Student: A glutamate sits on a strand of our target, a Micromonosporaceae flavin reductase, just past a hydrophobic loop. We start with an antibody Fv modelled against that site.

Target: MRDGGLRSNTATGPGGGVLIPRTDHLPARPSWDCLVCERSWPCANAREQLAVQYARFPSGLAIYMVSTMYDAVEDLTAQGAPTPADLYERFLAWIA

Starting Fv: VH: QVQLQQSGPRLVRPSQTLSLTCAISGDSITATGNYWSWIRQSPSRGLEWLGRTLYHERFLNDYAVSVKSRITVNPDTSRNQFTLQLNSVTPEDTALYYCARSVFGQFYFDIWGQGTLVTVSS VL: QSALTQPASVSGSPGQSITISCTGTSSDIGRYDQVSWYQQHPDKAPKVLLYEVNKRASGVSSRFSGSKSGNTASLTISGLQAEDQADYHCSSRSDEDPFVFGGGTKLTVL

Predicted complex (target, then binder):
């Protein structure tokens, strides 16, 4: 669905609208490398920007990052590649 | 055919700012998927990637950990060029400086400028 | 104090094969297949020879080949020619920066 863009959080934020995650450091698909720094996404800058954006809605960030992790697993395991061992550390452990 | 042409002073005094410019011909600095880098080369350290700029809806920058506190890369769309600024230089910054292009996902530089030897000395 | 370790020099005679090593860590060569090799003649900018360990850049002779095992990548030049006398640099993607380089290897053709 998304070609280098962020998927929308499907959970309703304050005020009833769809929460749209924002970071300058977007993932590329199917590699899931950062378009800016080419480090594995979420890179340090993406983590910082998303954490700031979701400072008042930490459960929303966790939901977004779990959903995003499933998209990444689909791409990273394509063509029979094994499931990465670092998924929790990569996508979730940095969330406060 | 894409070409990179460098310009800038060749002598800089310690504590000053090193500034070099790379003019792009045959391609746009806003071209999708292109990264515009500065790289330097010295006998003691070999090649070192310093940083880059890219365009995705706006200009974004990515800097090497070793210089990120001192470096700025400034794109200029009207002149189709990008400038390196490296602050607070010391003699350790004496090197041959290159600008170079890479394409997202390739992790190599396919087009290089001619190189500019910059000496940092009193 | 390059991030990747290369021998300072290697030599060979015309027609022979030589191999240049590039040793990194589990955070670069050991993790990523984005490993490249550059040839640099005196007073010239580097020119890419190989990328993704073993893929040749456009116009590069099949005499140039690459491989890696563990944390070490290798460039092999077969049928050595006088024009191959140059400096050779390896580079790799790494966890921290997108490009880290070796210190370079001077190849002398005897």
């Amino acid at each position: 669905m998304r070609d280098g863009g962020l998927r929308s959080n499907t959970a309703t934020g304050p005020g009833g609208g769809v929460l749209i995650p924002r970071t300058d450091h977007l993932p590329a698909r199917p590699s899931w490398d950062c378009l800016v720094c080419e480090r594995s996404w979420p890179c340090a800058n993406a983590r910082e920007q998303l954490a700031v954006q979701y400072a008042r809605f930490p459960s929303g960030l966790a939901i977004y990052m779990v959903s995003t992790m499933y998209d990444a697993v689909e791409d990273l395991t394509a063509q029979g590649a094994p499931t990465p061992a670092d998924l929790y550390e990569r996508f979730l452990a940095w969330i406060a | 055919q894409v070409q990179l042409q460098q310009s800038g002073p060749r002598l800089v005094r310690p504590s000053q700012t090193l500034s070099l410019t790379c003019a792009i011909s045959g391609d746009s600095i806003t071209a999708t998927g292109n990264y515009w880098s500065w790289i330097r080369q010295s006998p003691s350290r070999g090649l070192e990637w310093l940083g880059r700029t890219l365009y995705h809806e706006r200009f974004l920058n990515d800097y090497a950990v070793s210089v990120k506190s001192r470096i700025t890369v400034n794109p200029d769309t009207s002149r189709n060029q990008f400038t390196l600024q490296l602050n607070s230089v010391t003699p350790e910054d004496t090197a041959l400086y290159y600008c170079a292009r890479s394409v997202f996902g390739q992790f190599y530089f396919d087009i290089w400028g001619q190189g500019t030897l910059v000496t940092v000395s009193s | 104090q390059s991030a990747l370790t290369q021998p300072a020099s290697v030599s060979g005679s015309p027609g022979q094969s030589i191999t240049i090593s590039c040793t990194g860590t589990s955070s670069d060569i050991g993790r990523y297949d984005q490993v490249s090799w550059y040839q640099q003649h005196p007073d010239k900018a580097p020119k890419v020879l190989l990328y993704e360990v073993n893929k040749r850049a456009s116009g590069v002779s099949s005499r140039f080949s690459g491989s890696k095992s563990g944390n070490t990548a290798s460039l092999t030049i077969s049928g050595l020619q006088a024009e191959d006398q140059a400096d050779y640099h390896c580079s790799s993607r790494s966890d921290e920066d997108p490009f880290v380089f070796g210190g370079g290897t001077k190849l002398t053709v005897l």

How should I read the comparisons?

Tutor: Every structure and every effect on binding here is computed, not measured. Each variant is built on the best design so far, the incumbent, and compared with it. HC and LC mark the binder's heavy and light chains, numbered sequentially rather than by an antibody scheme. Your glutamate is target E38.

Student: HC R52, in CDR-H2, forms a salt bridge with E38 and hydrogen bonds to the target backbone at V36 and C37. What does R52L do?

Tutor: Predicted affinity decreases sharply, and no reliable pose emerges. Leucine offers neither the charge nor the hydrogen bonds, which probably explains the loss.

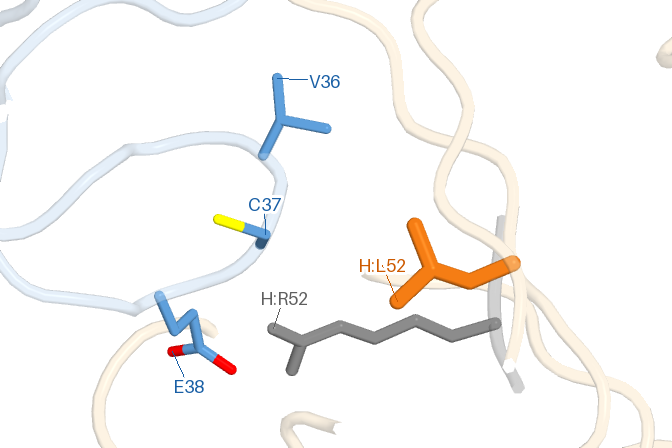
HC R52L beside target V36, C37 and E38, with the old side chain gray, the new one orange and target residues blue. Each close-up shows one of several predicted models, with close polar atoms joined by dashes; the text goes by what most predictions agree on, which may be fewer bonds.

Student: HC F107, in CDR-H3, rests against target E38. What about F107D?

Tutor: It ranks far worse, with no dependable placement. Aspartate removes the ring and would plausibly repel the glutamate.

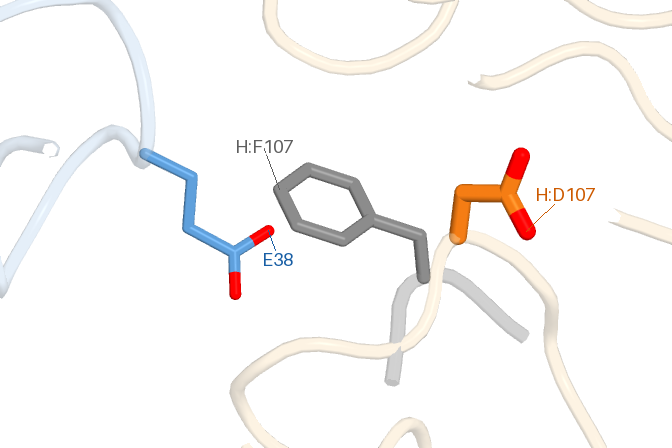
HC F107D with target E38.

Student: HC G33E/LC F99Y changes CDR-H1 and CDR-L3 residues that make no consistent target contact. How does it fare?

Tutor: It comes out behind in the prediction, and its pose is uncertain. The contacts don't explain why, and neither substitution can be singled out.

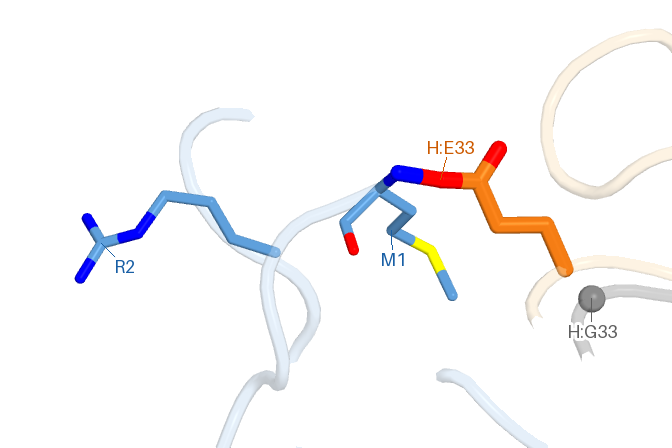
HC G33E with target M1 and R2.

Student: HC L54, in CDR-H2, lies against target V36. And L54I?

Tutor: Predicted affinity increases, making this the incumbent. Isoleucine still meets V36. HC Y35 gains packing against target V36 and E38 and a hydrogen bond to the V36 backbone, while HC R52 loses its bond there. The different branching may help neighbouring side chains settle against the loop.

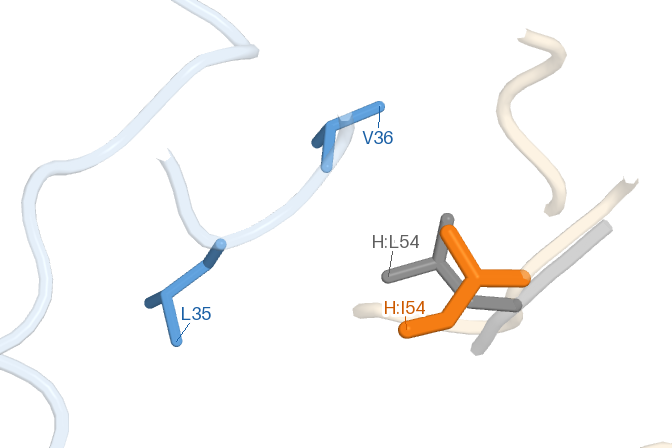
HC L54I with target L35 and V36.

Student: So HC Y35, in CDR-H1, now bonds to the backbone of target L35 and V36 and touches E38. What if we make HC Y35S/I54V?

Tutor: That is a far poorer predicted binder. Serine makes no lasting contact, and valine only grazes L35 and V36. HC H56 gains contact with target L35 but loses a hydrogen bond to target D3. Both new side chains may be too short, though their effects can't be separated.

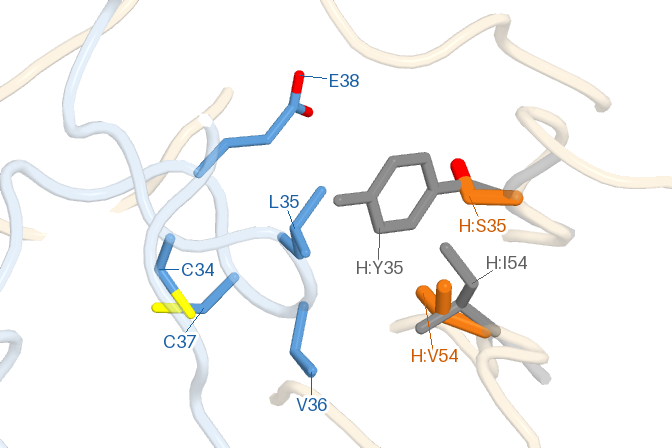
HC Y35S/I54V with target C34 through E38.

Student: HC F107S/LC P98E replaces the ring against target E38 and a CDR-L3 proline that brushes target C37 and R39. What happens?

Tutor: It is predicted to be strongly deleterious, leaving no trustworthy pose. Together with F107D, this suggests the ring matters, although the LC substitution could also contribute.

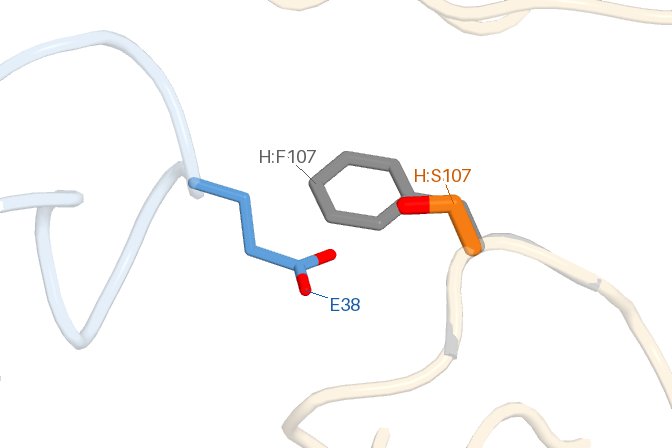
HC F107S with target E38, the variant overlaid on the earlier design's pose.

Student: HC H56, in CDR-H2, packs against and hydrogen bonds to target D3, while HC V103, in CDR-H3, hardly reaches E38. What of H56Y/V103R?

Tutor: The pair is predicted to be about neutral, so the incumbent stays. Tyrosine leans on target L26 instead, and arginine only skims E38. One peripheral contact may simply replace another.

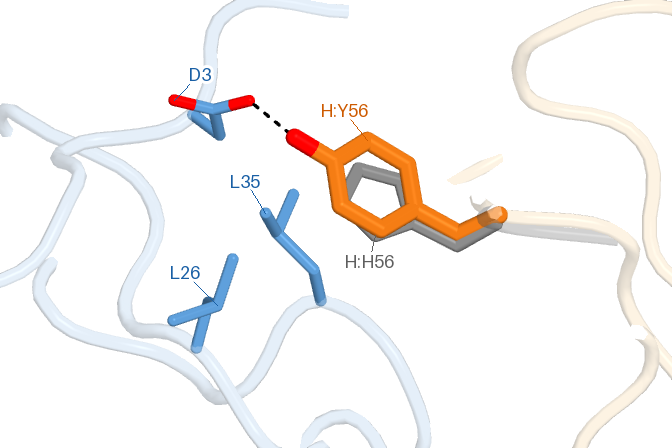
HC H56Y with target D3, L26 and L35.

Student: HC T32, in CDR-H1, grazes target M1, and HC F104, in CDR-H3, sits against target M1, A28, L35 and E38. How does T32N/F104Y rank?

Tutor: Worse. Both new residues keep the same partners, so the contacts leave this unexplained. A hydroxyl might be unwelcome on that partly hydrophobic patch, but no variant isolates it.

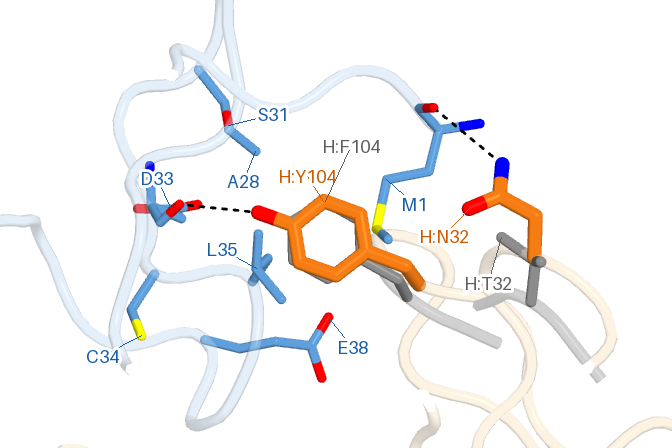
HC T32N/F104Y with target residues including M1, A28, L35 and E38.

Student: HC Y35D/LC R31S changes the tyrosine on target L35, V36 and E38, plus a CDR-L1 arginine with no stable contact. What is the result?

Tutor: Predicted affinity decreases greatly, and the Fv can't be placed reliably. Aspartate would probably fall short of the loop backbone and bring negative charge near E38. Both variants lacking Y35 do badly, though each carries another substitution.

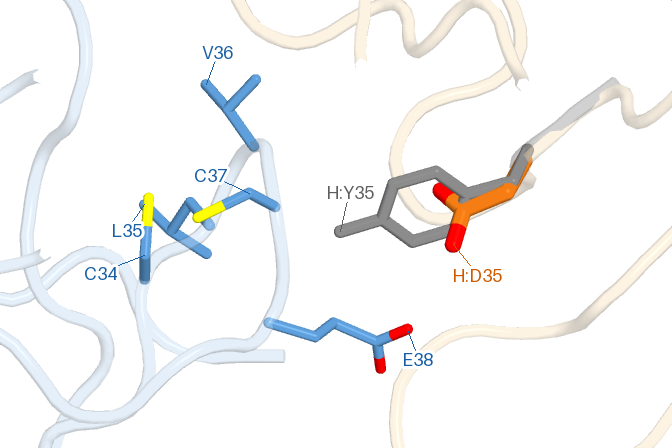
HC Y35D with target C34 through E38, the variant overlaid on the earlier design's pose.

Student: HC N61, in CDR-H2, has no regular partner on the target. Does N61P matter?

Tutor: It is predicted to be beneficial and joins L54I in the incumbent. Proline has no regular partner either, and HC H56 loses its hydrogen bond to target D3, so contacts don't account for the gain. Proline might stiffen the backbone between HC L60 and D62, which both touch the target.

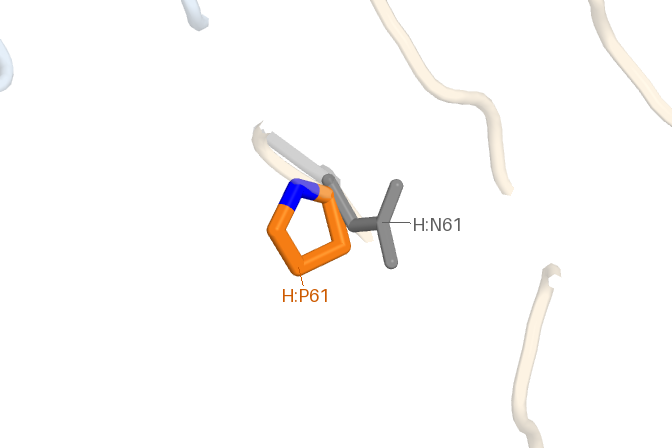
HC N61P, with no target residue near enough to draw.

Student: HC R58, also in CDR-H2, forms a salt bridge with target D24. What does R58Y give?

Tutor: A poorer predicted binder. Tyrosine hydrogen bonds to D24, and HC D62 loses its packing against target C37. A neutral hydroxyl seems an incomplete substitute for a positive charge facing aspartate.

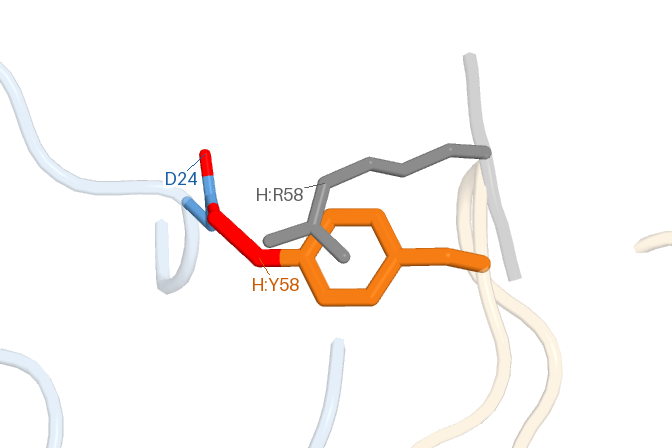
HC R58Y with target D24.

Student: HC R52 now pairs with target E38 and bonds to the C37 backbone, close to the like charge of target R39. HC I54 touches V36. What about R52K/I54M?

Tutor: It comes out ahead in the prediction and becomes the incumbent, retaining N61P. Lysine keeps the salt bridge and backbone bond and packs against C37 and E38, while methionine covers target L35 and V36. HC Y35 gives up V36 and gains packing on L35, and LC R93 moves its hydrogen bond from the E38 backbone to target S40. Less repulsion from R39 or broader hydrophobic coverage could be responsible, but the credit belongs to the pair.

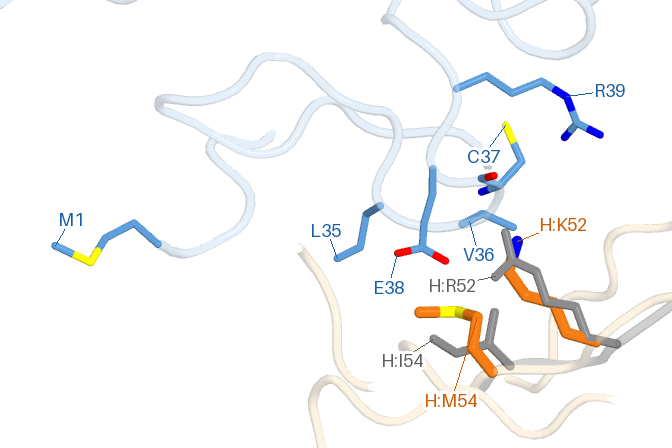
HC R52K/I54M with target M1 and L35 through R39.

Student: Besides bonding to S40, LC R93 in CDR-L3 makes a salt bridge with target D33. How does R93P do?

Tutor: It ranks far worse and yields no convincing pose. Proline can make neither interaction and may also distort the CDR.

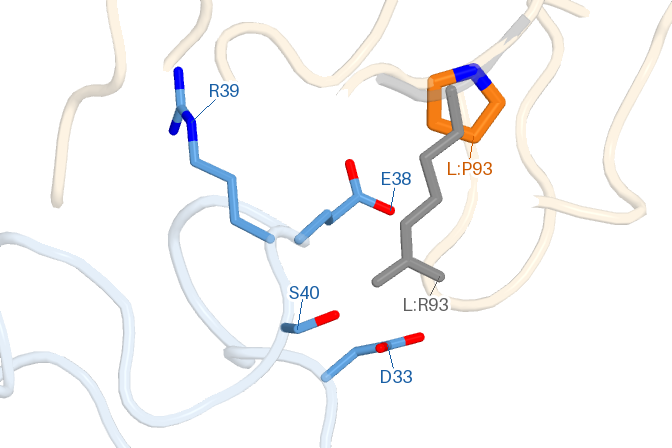
LC R93P with target D33, E38, R39 and S40, the variant overlaid on the earlier design's pose.

Student: HC G105, in CDR-H3, makes only glancing contact with target E38. And G105V?

Tutor: Predicted affinity decreases steeply. Valine's contact is just as faint, and HC Y35 loses its packing on target L35. That seems too little to explain so large a drop; perhaps the loop needs glycine's small size or unusual backbone angles.

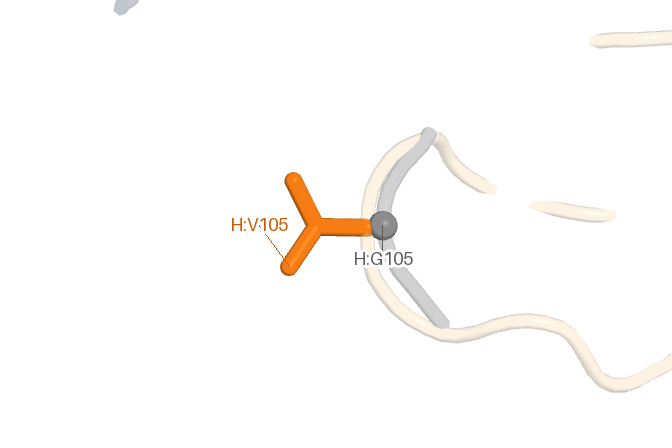
HC G105V, with no target residue near enough to draw.

Student: HC K52 holds target C37 and E38. What follows from K52G?

Tutor: The variant ranks worse. Glycine makes no persistent contact, and the Fv adopts a different pose. As with R52L, losing the positive partner for E38 is the likely cause.

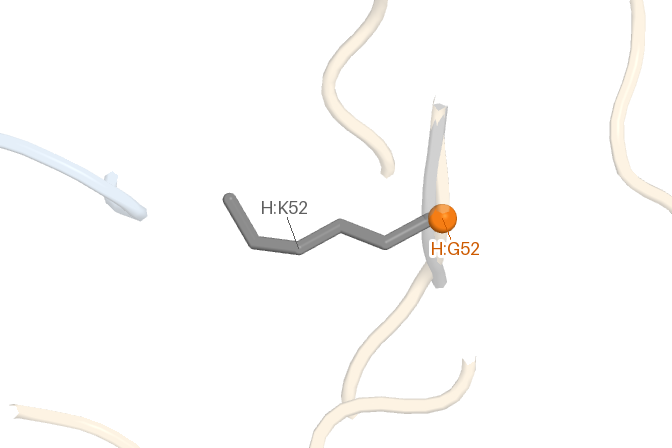
HC K52G, with the old binder overlaid on the new pose and no target residue near enough to draw.

Student: Which design is best overall?

Tutor: The one carrying HC R52K/L54M/N61P. It ranks far better than the start, and its interface is predicted with confidence.

Final Fv: VH: QVQLQQSGPRLVRPSQTLSLTCAISGDSITATGNYWSWIRQSPSRGLEWLGKTMYHERFLPDYAVSVKSRITVNPDTSRNQFTLQLNSVTPEDTALYYCARSVFGQFYFDIWGQGTLVTVSS VL: QSALTQPASVSGSPGQSITISCTGTSSDIGRYDQVSWYQQHPDKAPKVLLYEVNKRASGVSSRFSGSKSGNTASLTISGLQAEDQADYHCSSRSDEDPFVFGGGTKLTVL

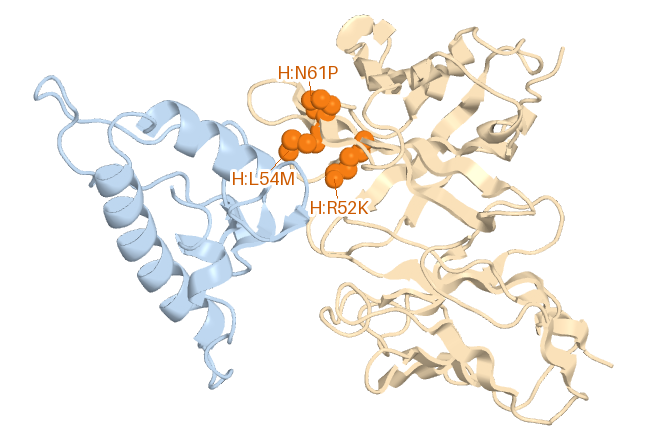
The final complex, with the target pale blue, the binder pale orange and the HC R52K/L54M/N61P side chains as orange spheres.

Student: What does this target want from a binder?

Tutor: The predictions favor surrounding target E38 with a positive side chain at HC 52 and the aromatic rings of HC Y35, F104 and F107. They favor a sizeable hydrophobic residue at HC 54 over target L35 and V36, with methionine alongside K52 the best combination tried, and hydrogen bonds to that loop's backbone from HC 35 and 52.

Around this core, they favor complementary charges: HC R58 for target D24 and LC R93 for target D33. HC D62 and LC D97 also pair with target R39, though no variant tests them. Glycine at HC 105 and proline at HC 61 are preferred despite little or no contact, possibly for backbone shape. The predictions argue against removing those positive charges, trading the rings for small or acidic residues, or putting a branched side chain at HC 105.